Interviewer: Which surface of the ribosome maturation factor RimP from Cytophagales does this 80-residue minibinder cover?

The target is: MSNLPDVGQEGHRNEQMNLKAKIAELATALLPDESFFLVHVDVSASRIKSKVTVLIDSDAGVKIDECAELSRKLGNQIEELNLIEAAYTLEVSSPGVDYPLTEARQFAKNKSRKLRVQLLDGGERVGVLEEVTEGGITVLVDGKKKEPPVQEVIPYTAIRKAQVLISFKE

The starting binder is: QERRILLIVFAEDFEKAFKLFKKMEKKRKELGRPLTLKEIKELFKKFGIQLIVEGDDEEALAEDVYEMVKRRYERYRRNR

A model of the two together, with the target as the first chain:
């Protein structure tokens, strides 16, 4: 009866994928209103403990009381549904300003900030985010030498990864 | 079994998060031991970063918070 292939890795991944999907579903249903959105869910497990990370954001910014209510409701659901048997940590947090941008509402919060945009064709653009539309973004791309910056419209479908560039003195 | 809840809302000012980690590392080296949860909470308050933790295992909570802050610091450094 031990005719299972070595599915330890695949079986583990499938269980984490199912749990990740379930937690994302629960967290989405528990968001306070339409201005909030789920940014990311991660589930990692070890023999000793599991860690669930839920990143949320809102159009106006995230307030700690709203995160706390979500975390308690989500934690209660995890317990009621017995989704995790091992000890676990439930992290509910804002994504941080350097977290990759993928959706229009994430870009919209970062208008006027300098972005690094990596394109699917391998190219890269660095410049100030000026406009956000349903189809893409407009970036004022830094010019070389003494050249003025140039506006460029970049469709979301051309973007591999976009991030806010952060600088400060150590 | 035991559930630990870790809730952190970073200010949009990433500089505070960066300085927080640097201070945590400096203090950890000065003390020669991991920071306690109380020490971590004091640092979060000093830098204006909101933190709520719930759970019975304070050592585990302290470790969880430290590792989360470290991960964000390392992500920033990679993206510079």
């Amino acid at each position: 009866m031990s005719n299972l292939p070595d599915v330890g890795q695949e079986g583990h991944r499938n269980e984490q994928m199912n749990l990740k999907a379930k937690i994302a579903e629960l967290a989405t249903a528990l968001l306070p209103d339409e201005s909030f959105f789920l940014v990311h869910v991660d589930v990692s497990a070890s023999r000793i403990k599991s860690k669930v990370t839920v990143l949320i954001d809102s159009d106006a910014g995230v307030k700690i009381d709203e995160c706390a209510e979500l975390s308690r409701k989500l934690g209660n659901q995890i317990e009621e549904l017995n989704l995790i048997e091992a000890a676990y940590t439930l992290e509910v947090s804002s994504p941080g300003v350097d977290y990759p941008l993928t959706e229009a509402r994430q870009f919209a919060k970062n208008k006027s900030r300098k972005l690094r945009v990596q394109l699917l064709d391998g190219g890269e653009r660095v410049g100030v985010l000026e406009e956000v539309t349903e189809g893409g973004i407009t970036v004022l791309v830094d010019g070389k030498k003494k050249e003025p910056p140039v506006q460029e419209v970049i469709p979301y479908t051309a973007i591999r990864k976009a991030q806010v560039l952060i600088s400060f003195k150590e | 079994q035991e559930r630990r809840i870790l809730l952190i809302v970073f200010a949009e000012d990433f500089e505070k998060a960066f300085k927080l980690f640097k201070k945590m590392e400096k203090k950890r080296k000065e003390l020669g031991r991991p920071l306690t949860l109380k020490e971590i909470k004091e640092l979060f308050k000093k830098f204006g970063i909101q933190l709520i933790v719930e759970g019975d295992d304070e050592e585990a909570l302290a470790e969880d918070v430290y590792e989360m802050v470290k991960r964000r610091y390392e992500r920033y450094r990679r993206n510079r």

Designer: It covers an exposed strand edge, the neighbouring helix and nearby loops. All structures and effects here are predicted, and none comes from measurement. Each variant is compared with the parent sequence, meaning the best design so far.

Interviewer: What does L6Y+E15K+F18R+R75P do?

Designer: It ranks worse and is dropped. In the binder's first strand, Tyr6 keeps the backbone bond to target Leu90 but loses the one to Val92. In its third helix, Pro75 gives up a salt bridge to target Asp98, and proline may also distort the helix. The binder settles differently.

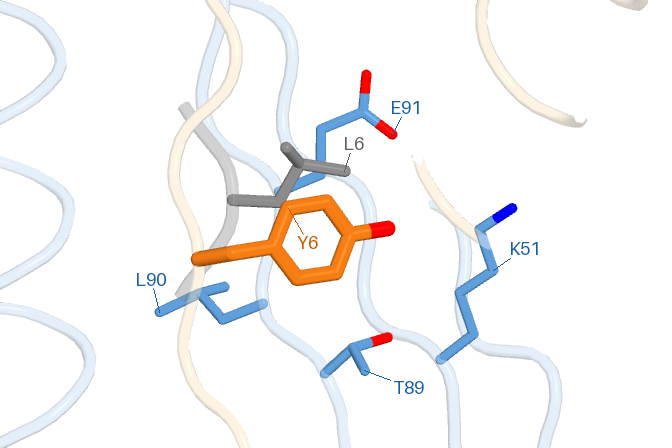
L6Y is shown near target Lys51, Thr89, Leu90 and Glu91, with the old side chain gray, the new one orange and target residues blue. Dashes in these pictures mark polar contacts in a single prediction; the discussion ignores those that don't recur across predictions.

Interviewer: And Q50F+R80V?

Designer: Computed binding goes down sharply. Binder Phe50 meets target Ile64 as glutamine does, but binder Ile52 loses its contact there. The binder's last residue stays peripheral. These modest changes don't explain so large a drop.

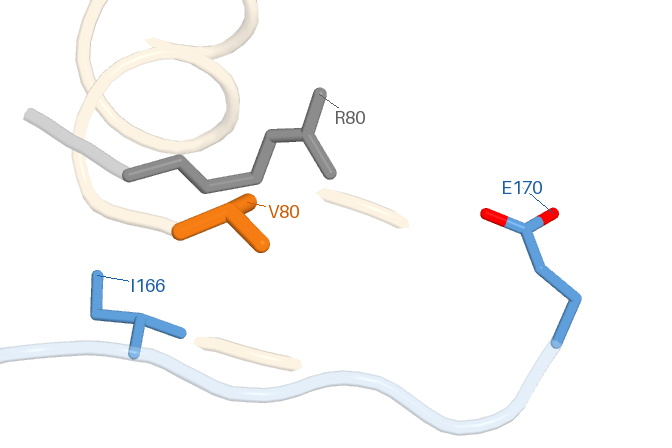
R80V is shown with target Ile166 and Glu170.

Interviewer: How does L6I+F10Y+E15R+F21Y fare?

Designer: Predicted affinity rises, and this becomes the parent sequence. Binder Ile6 keeps both backbone partners and adds contact with target Thr89. Its branched side chain suits a strand, which may help, though no mutation is isolated. Binder Tyr10 and Arg15 keep their predecessors' contacts, and Tyr21 has no lasting one.

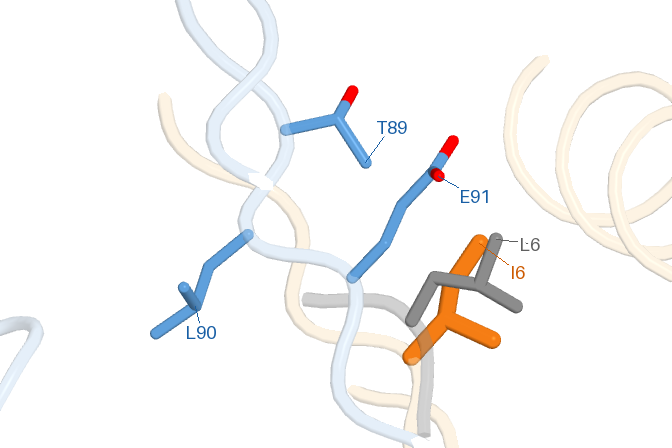
L6I is shown with target Thr89, Leu90 and Glu91.

Interviewer: What about R15F+L51W?

Designer: The predicted effect is negative. Binder Phe15, in the first helix, reaches target Lys169 as well as Phe168, while Trp51 stays marginal. Elsewhere, binder Arg3 loses its salt bridge to target Glu79, which may outweigh the added contact.

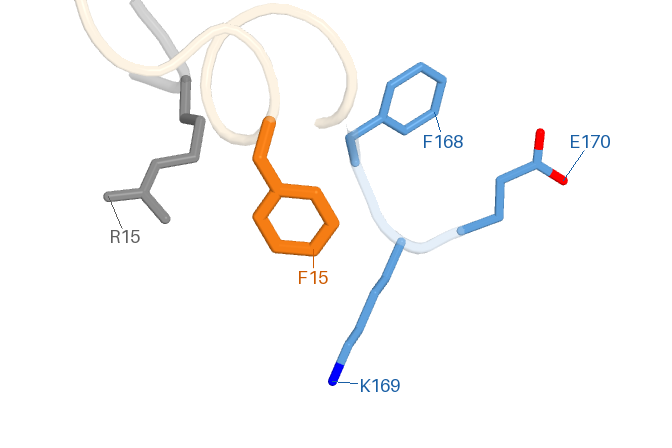
R15F is shown with target Phe168, Lys169 and Glu170.

Interviewer: What happens with R3Q+V9I+Q50Y+M68Y?

Designer: It ranks far worse. No reliable binding arrangement emerges, so the new contacts can't be read. In the parent sequence, Arg3 engages target Gly75, Asn76, Glu79 and Tyr88. Losing its charge and reach is one plausible cause.

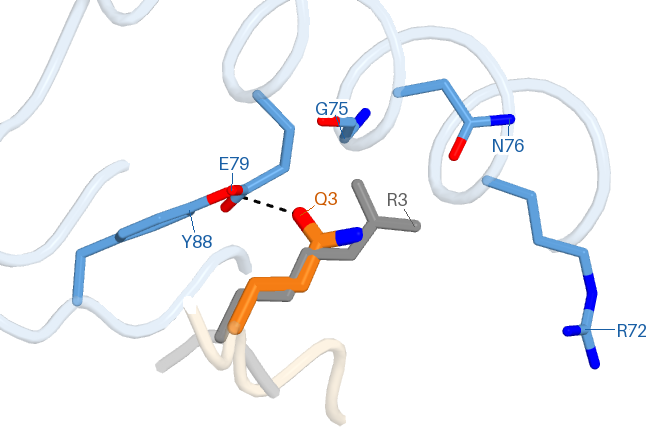
R3Q is shown with target Gly75, Asn76, Glu79 and Tyr88.

Interviewer: And R3W+L7Y+L51W+N79T?

Designer: Predicted affinity falls steeply. Binder Trp3 hydrogen-bonds to target Glu79 but cannot form the salt bridge. Binder Leu7 nestles among target Ile64, Cys67, Ala68 and Val92, whereas Tyr7 only grazes that patch, suggesting the ring fits poorly.

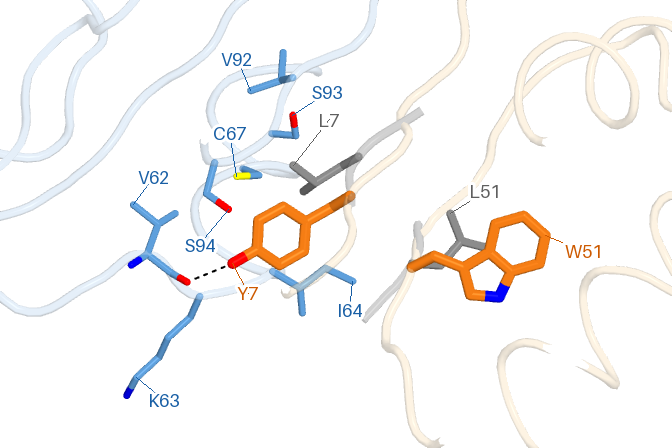
L7Y+L51W is shown with target Ile64, Cys67 and Val92.

Interviewer: What comes of F18D+R80P?

Designer: It is expected to reduce affinity greatly. Binder Phe18 rests against target Phe168, a contact that Asp18 nearly loses, probably because a short, charged group is a poor partner for that ring. Binder Pro80 stays at the fringe, and binder Ile8 loses its backbone bond to target Ser94.

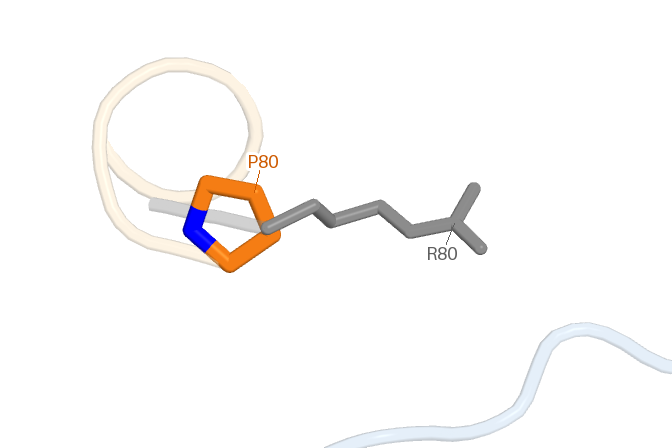
R80P is shown with no target residue near enough to draw.

Interviewer: How about E2R+Y10F+R15E+R72Y?

Designer: Computed binding goes down. The binder moves, and its positions 2 and 10 lose backbone bonds to target Tyr88 and Ser94. Binder Glu15 leaves target Phe168, and neutral Tyr72 cannot keep the binder's salt bridge to target Asp98.

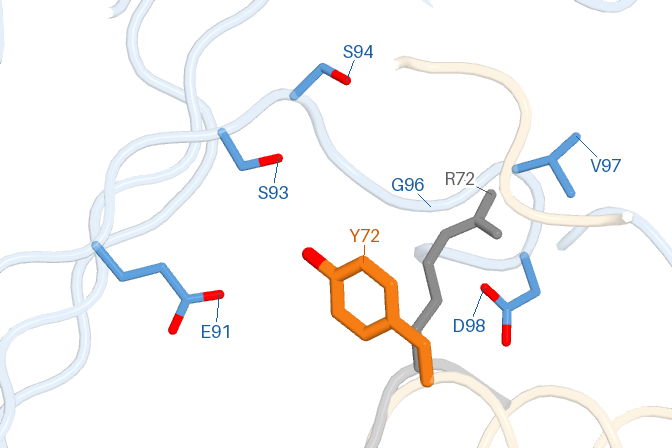
R72Y is shown with target Ser93, Ser94 and Asp98.

Interviewer: What does L7A+M68I do?

Designer: It ranks far better and is carried forward. Binder Ala7 keeps only target Cys67 and Ala68 of leucine's partners, while binder Ile68 touches target Glu91 as methionine does. Elsewhere, binder Ile52 gains contact with target Ala68, and the backbone of binder Ile8 trades a bond to target Val92 for one to Ser93. A smaller residue may let the binder sit closer to the target helix, though either mutation could be responsible.

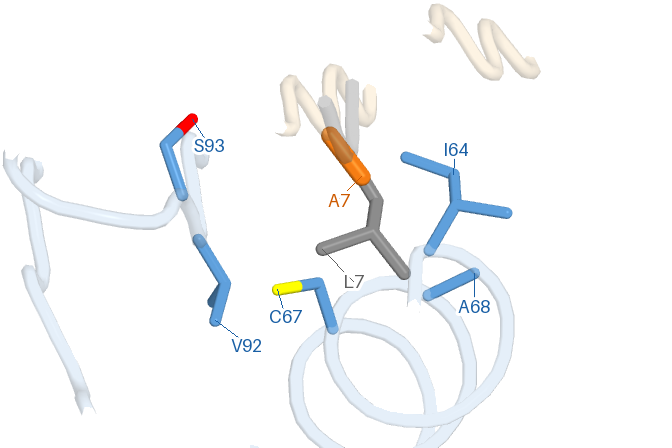
L7A is shown with target Ile64, Cys67, Ala68 and Val92.

Interviewer: And R4T+A7I+Y10H+Y76F?

Designer: The predicted effect is negative. Binder Thr4 and His10 preserve their hydrogen bonds, and Phe76 adds target Phe168. Binder Ile7 touches more of the target helix than alanine does, yet binder Ile52 loses target Ala68. That fits the idea that bulk at position 7 holds the surfaces apart.

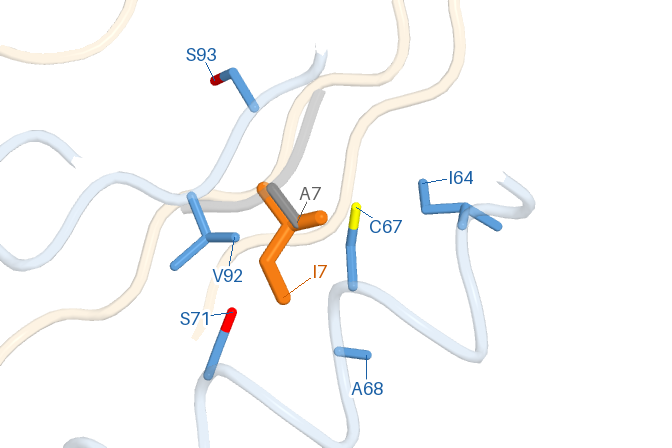
A7I is shown with target Ile64, Cys67, Ala68 and Ser71.

Interviewer: What about I5N+R71E+R75F+R80Q?

Designer: Computed binding goes up, making this the parent sequence. Binder Arg71 sits near target Lys51, another positive charge, whereas Glu71 forms a salt bridge with it. Binder Arg75 has no stable partner by now, but Phe75 lies against target Tyr99 and Pro100. Both changes plausibly help. Binder Asn5 keeps target Ser71 but loses target Arg72, and binder Gln80 remains marginal.

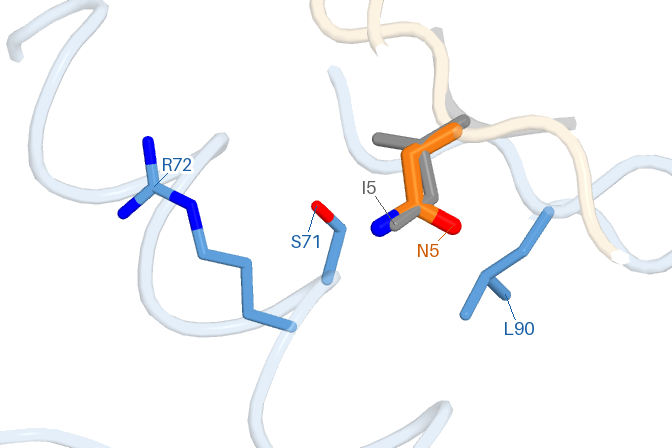
I5N is shown with target Ser71, Arg72 and Leu90.

Interviewer: How does E2W+R3K+D13W+D64Q fare?

Designer: Predicted affinity falls a long way. Binder Trp2 loses the backbone bond to target Tyr88, and binder Lys3, although positive, loses the bridge to target Glu79. Binder Asn5 now pairs with target Tyr88 in place of binder Arg4, suggesting the strand slips out of register.

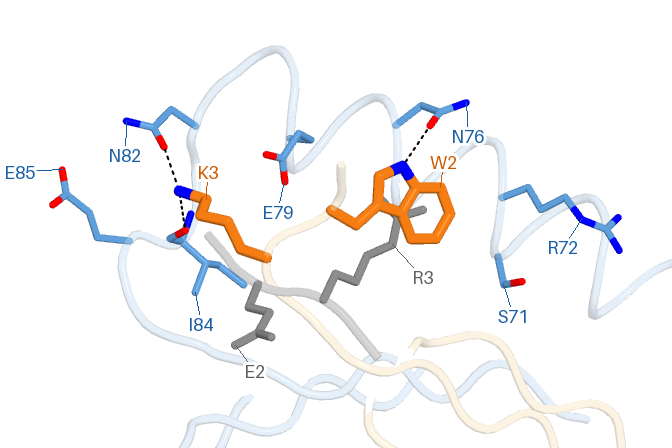
E2W+R3K is shown near target Asn76, Glu79 and Asn82, with the old binder overlaid on the new pose.

Interviewer: And R4I+E54L?

Designer: It ranks far worse. Binder Ile4 keeps its backbone pairing but loses the hydrogen bond to target Thr89. In the binder's second strand, Leu54 still touches target Arg72, without glutamate's salt bridge. The binder's own Arg72 also loses its bridge to target Asp98. Nonpolar contact seems a poor substitute for these polar links.

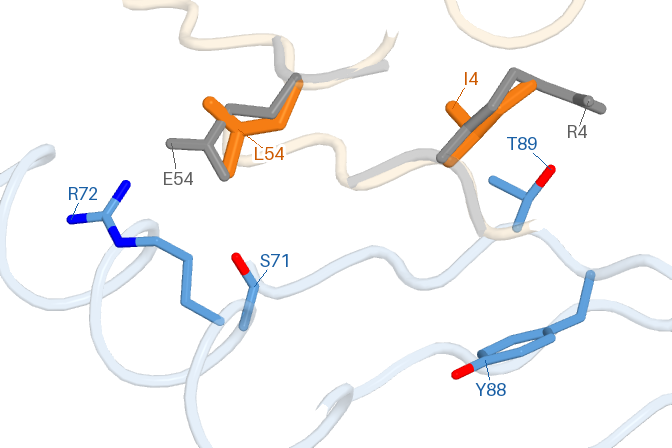
R4I+E54L is shown with target Ser71, Arg72, Tyr88 and Thr89.

Interviewer: What happens with E2K+R4N+I8M+R15K?

Designer: It is expected to reduce affinity. Binder Lys2 gains contacts, Met8 adds a backbone bond to target Val92, and binder position 15 swaps target Ile166 for Phe168. However, binder Asn4 loses the bond to target Thr89, and binder Val9 and Tyr10 lose packing against target Ser94 and Gly96. The contacts alone don't explain the balance.

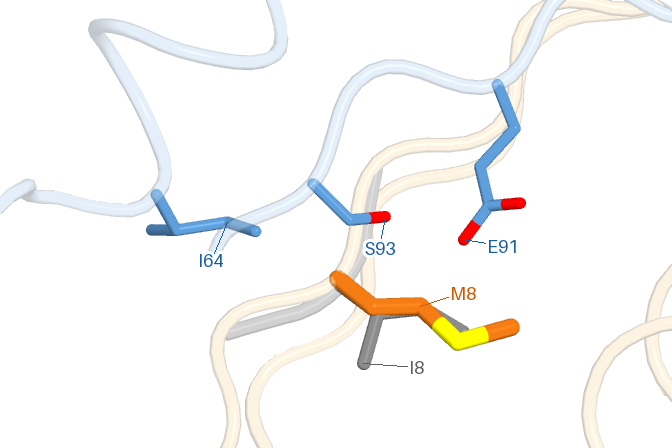
I8M is shown with target Ile64, Glu91 and Ser93.

Interviewer: What about Q1S+N5I+V9N+L51K?

Designer: The predicted effect is strongly negative. Binder Ser1 and Asn9 add hydrogen bonds, Ile5 regains target Arg72, and binder Lys51 stays marginal. But binder Arg3 loses its bridge to target Glu79, and replacing valine with polar asparagine beside target Ile64 may be costly.

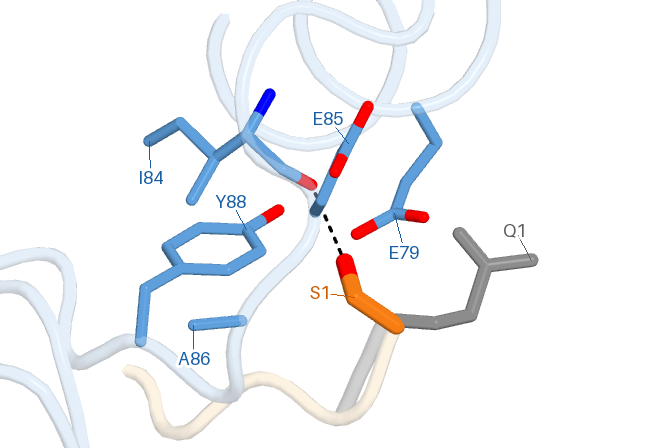
Q1S is shown with target Ile84, Glu85 and Tyr88.

Interviewer: Which design is best overall?

Designer: The one combining L6I+F10Y+E15R+F21Y, L7A+M68I and I5N+R71E+R75F+R80Q. It ranks far better than the start, with a confidently predicted interface.

Its sequence is: QERRNIAIVYAEDFRKAFKLYKKMEKKRKELGRPLTLKEIKELFKKFGIQLIVEGDDEEALAEDVYEIVKERYEFYRRNQ

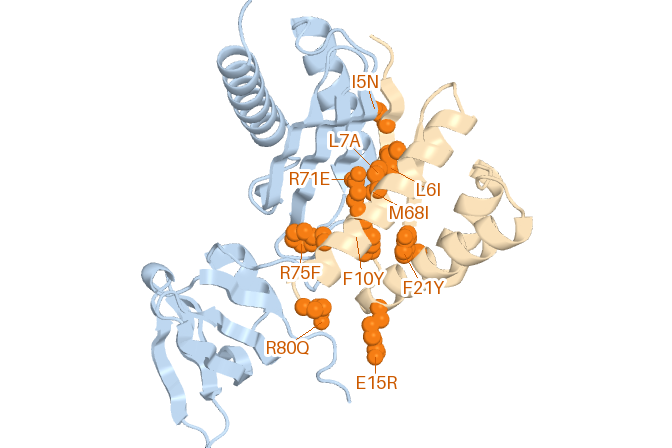
The final complex is shown with the target pale blue, the binder pale orange and side chains that differ from the start as orange spheres.

Interviewer: What does this target want from a binder?

Designer: The predictions favor a first strand whose backbone pairs in register with the target from Tyr88 to Ser94. Side-chain preferences are inferences, since the mutations come in groups. Along that binder strand, they point to Arg3 for target Glu79, Arg4 bonding to target Thr89, a branched Ile6, a small Ala7 against the target helix, and a nonpolar Val9 beside target Ile64.

Around the strand, they favor complementary charges: binder Glu54, Glu71 and Arg72 opposite target Arg72, Lys51 and Asp98, respectively. Aromatic rings cover the target's loops, with binder Phe75 on Tyr99 and Pro100, and binder Phe14 and Tyr76 on Ile166.

They disfavor replacing binder Arg3, even with lysine, adding bulk at position 7, putting charge at position 18, or trading the Glu54 salt bridge for nonpolar contact. Extra contacts often accompany lower predicted affinity when strand pairing or charge pairs are lost along the way.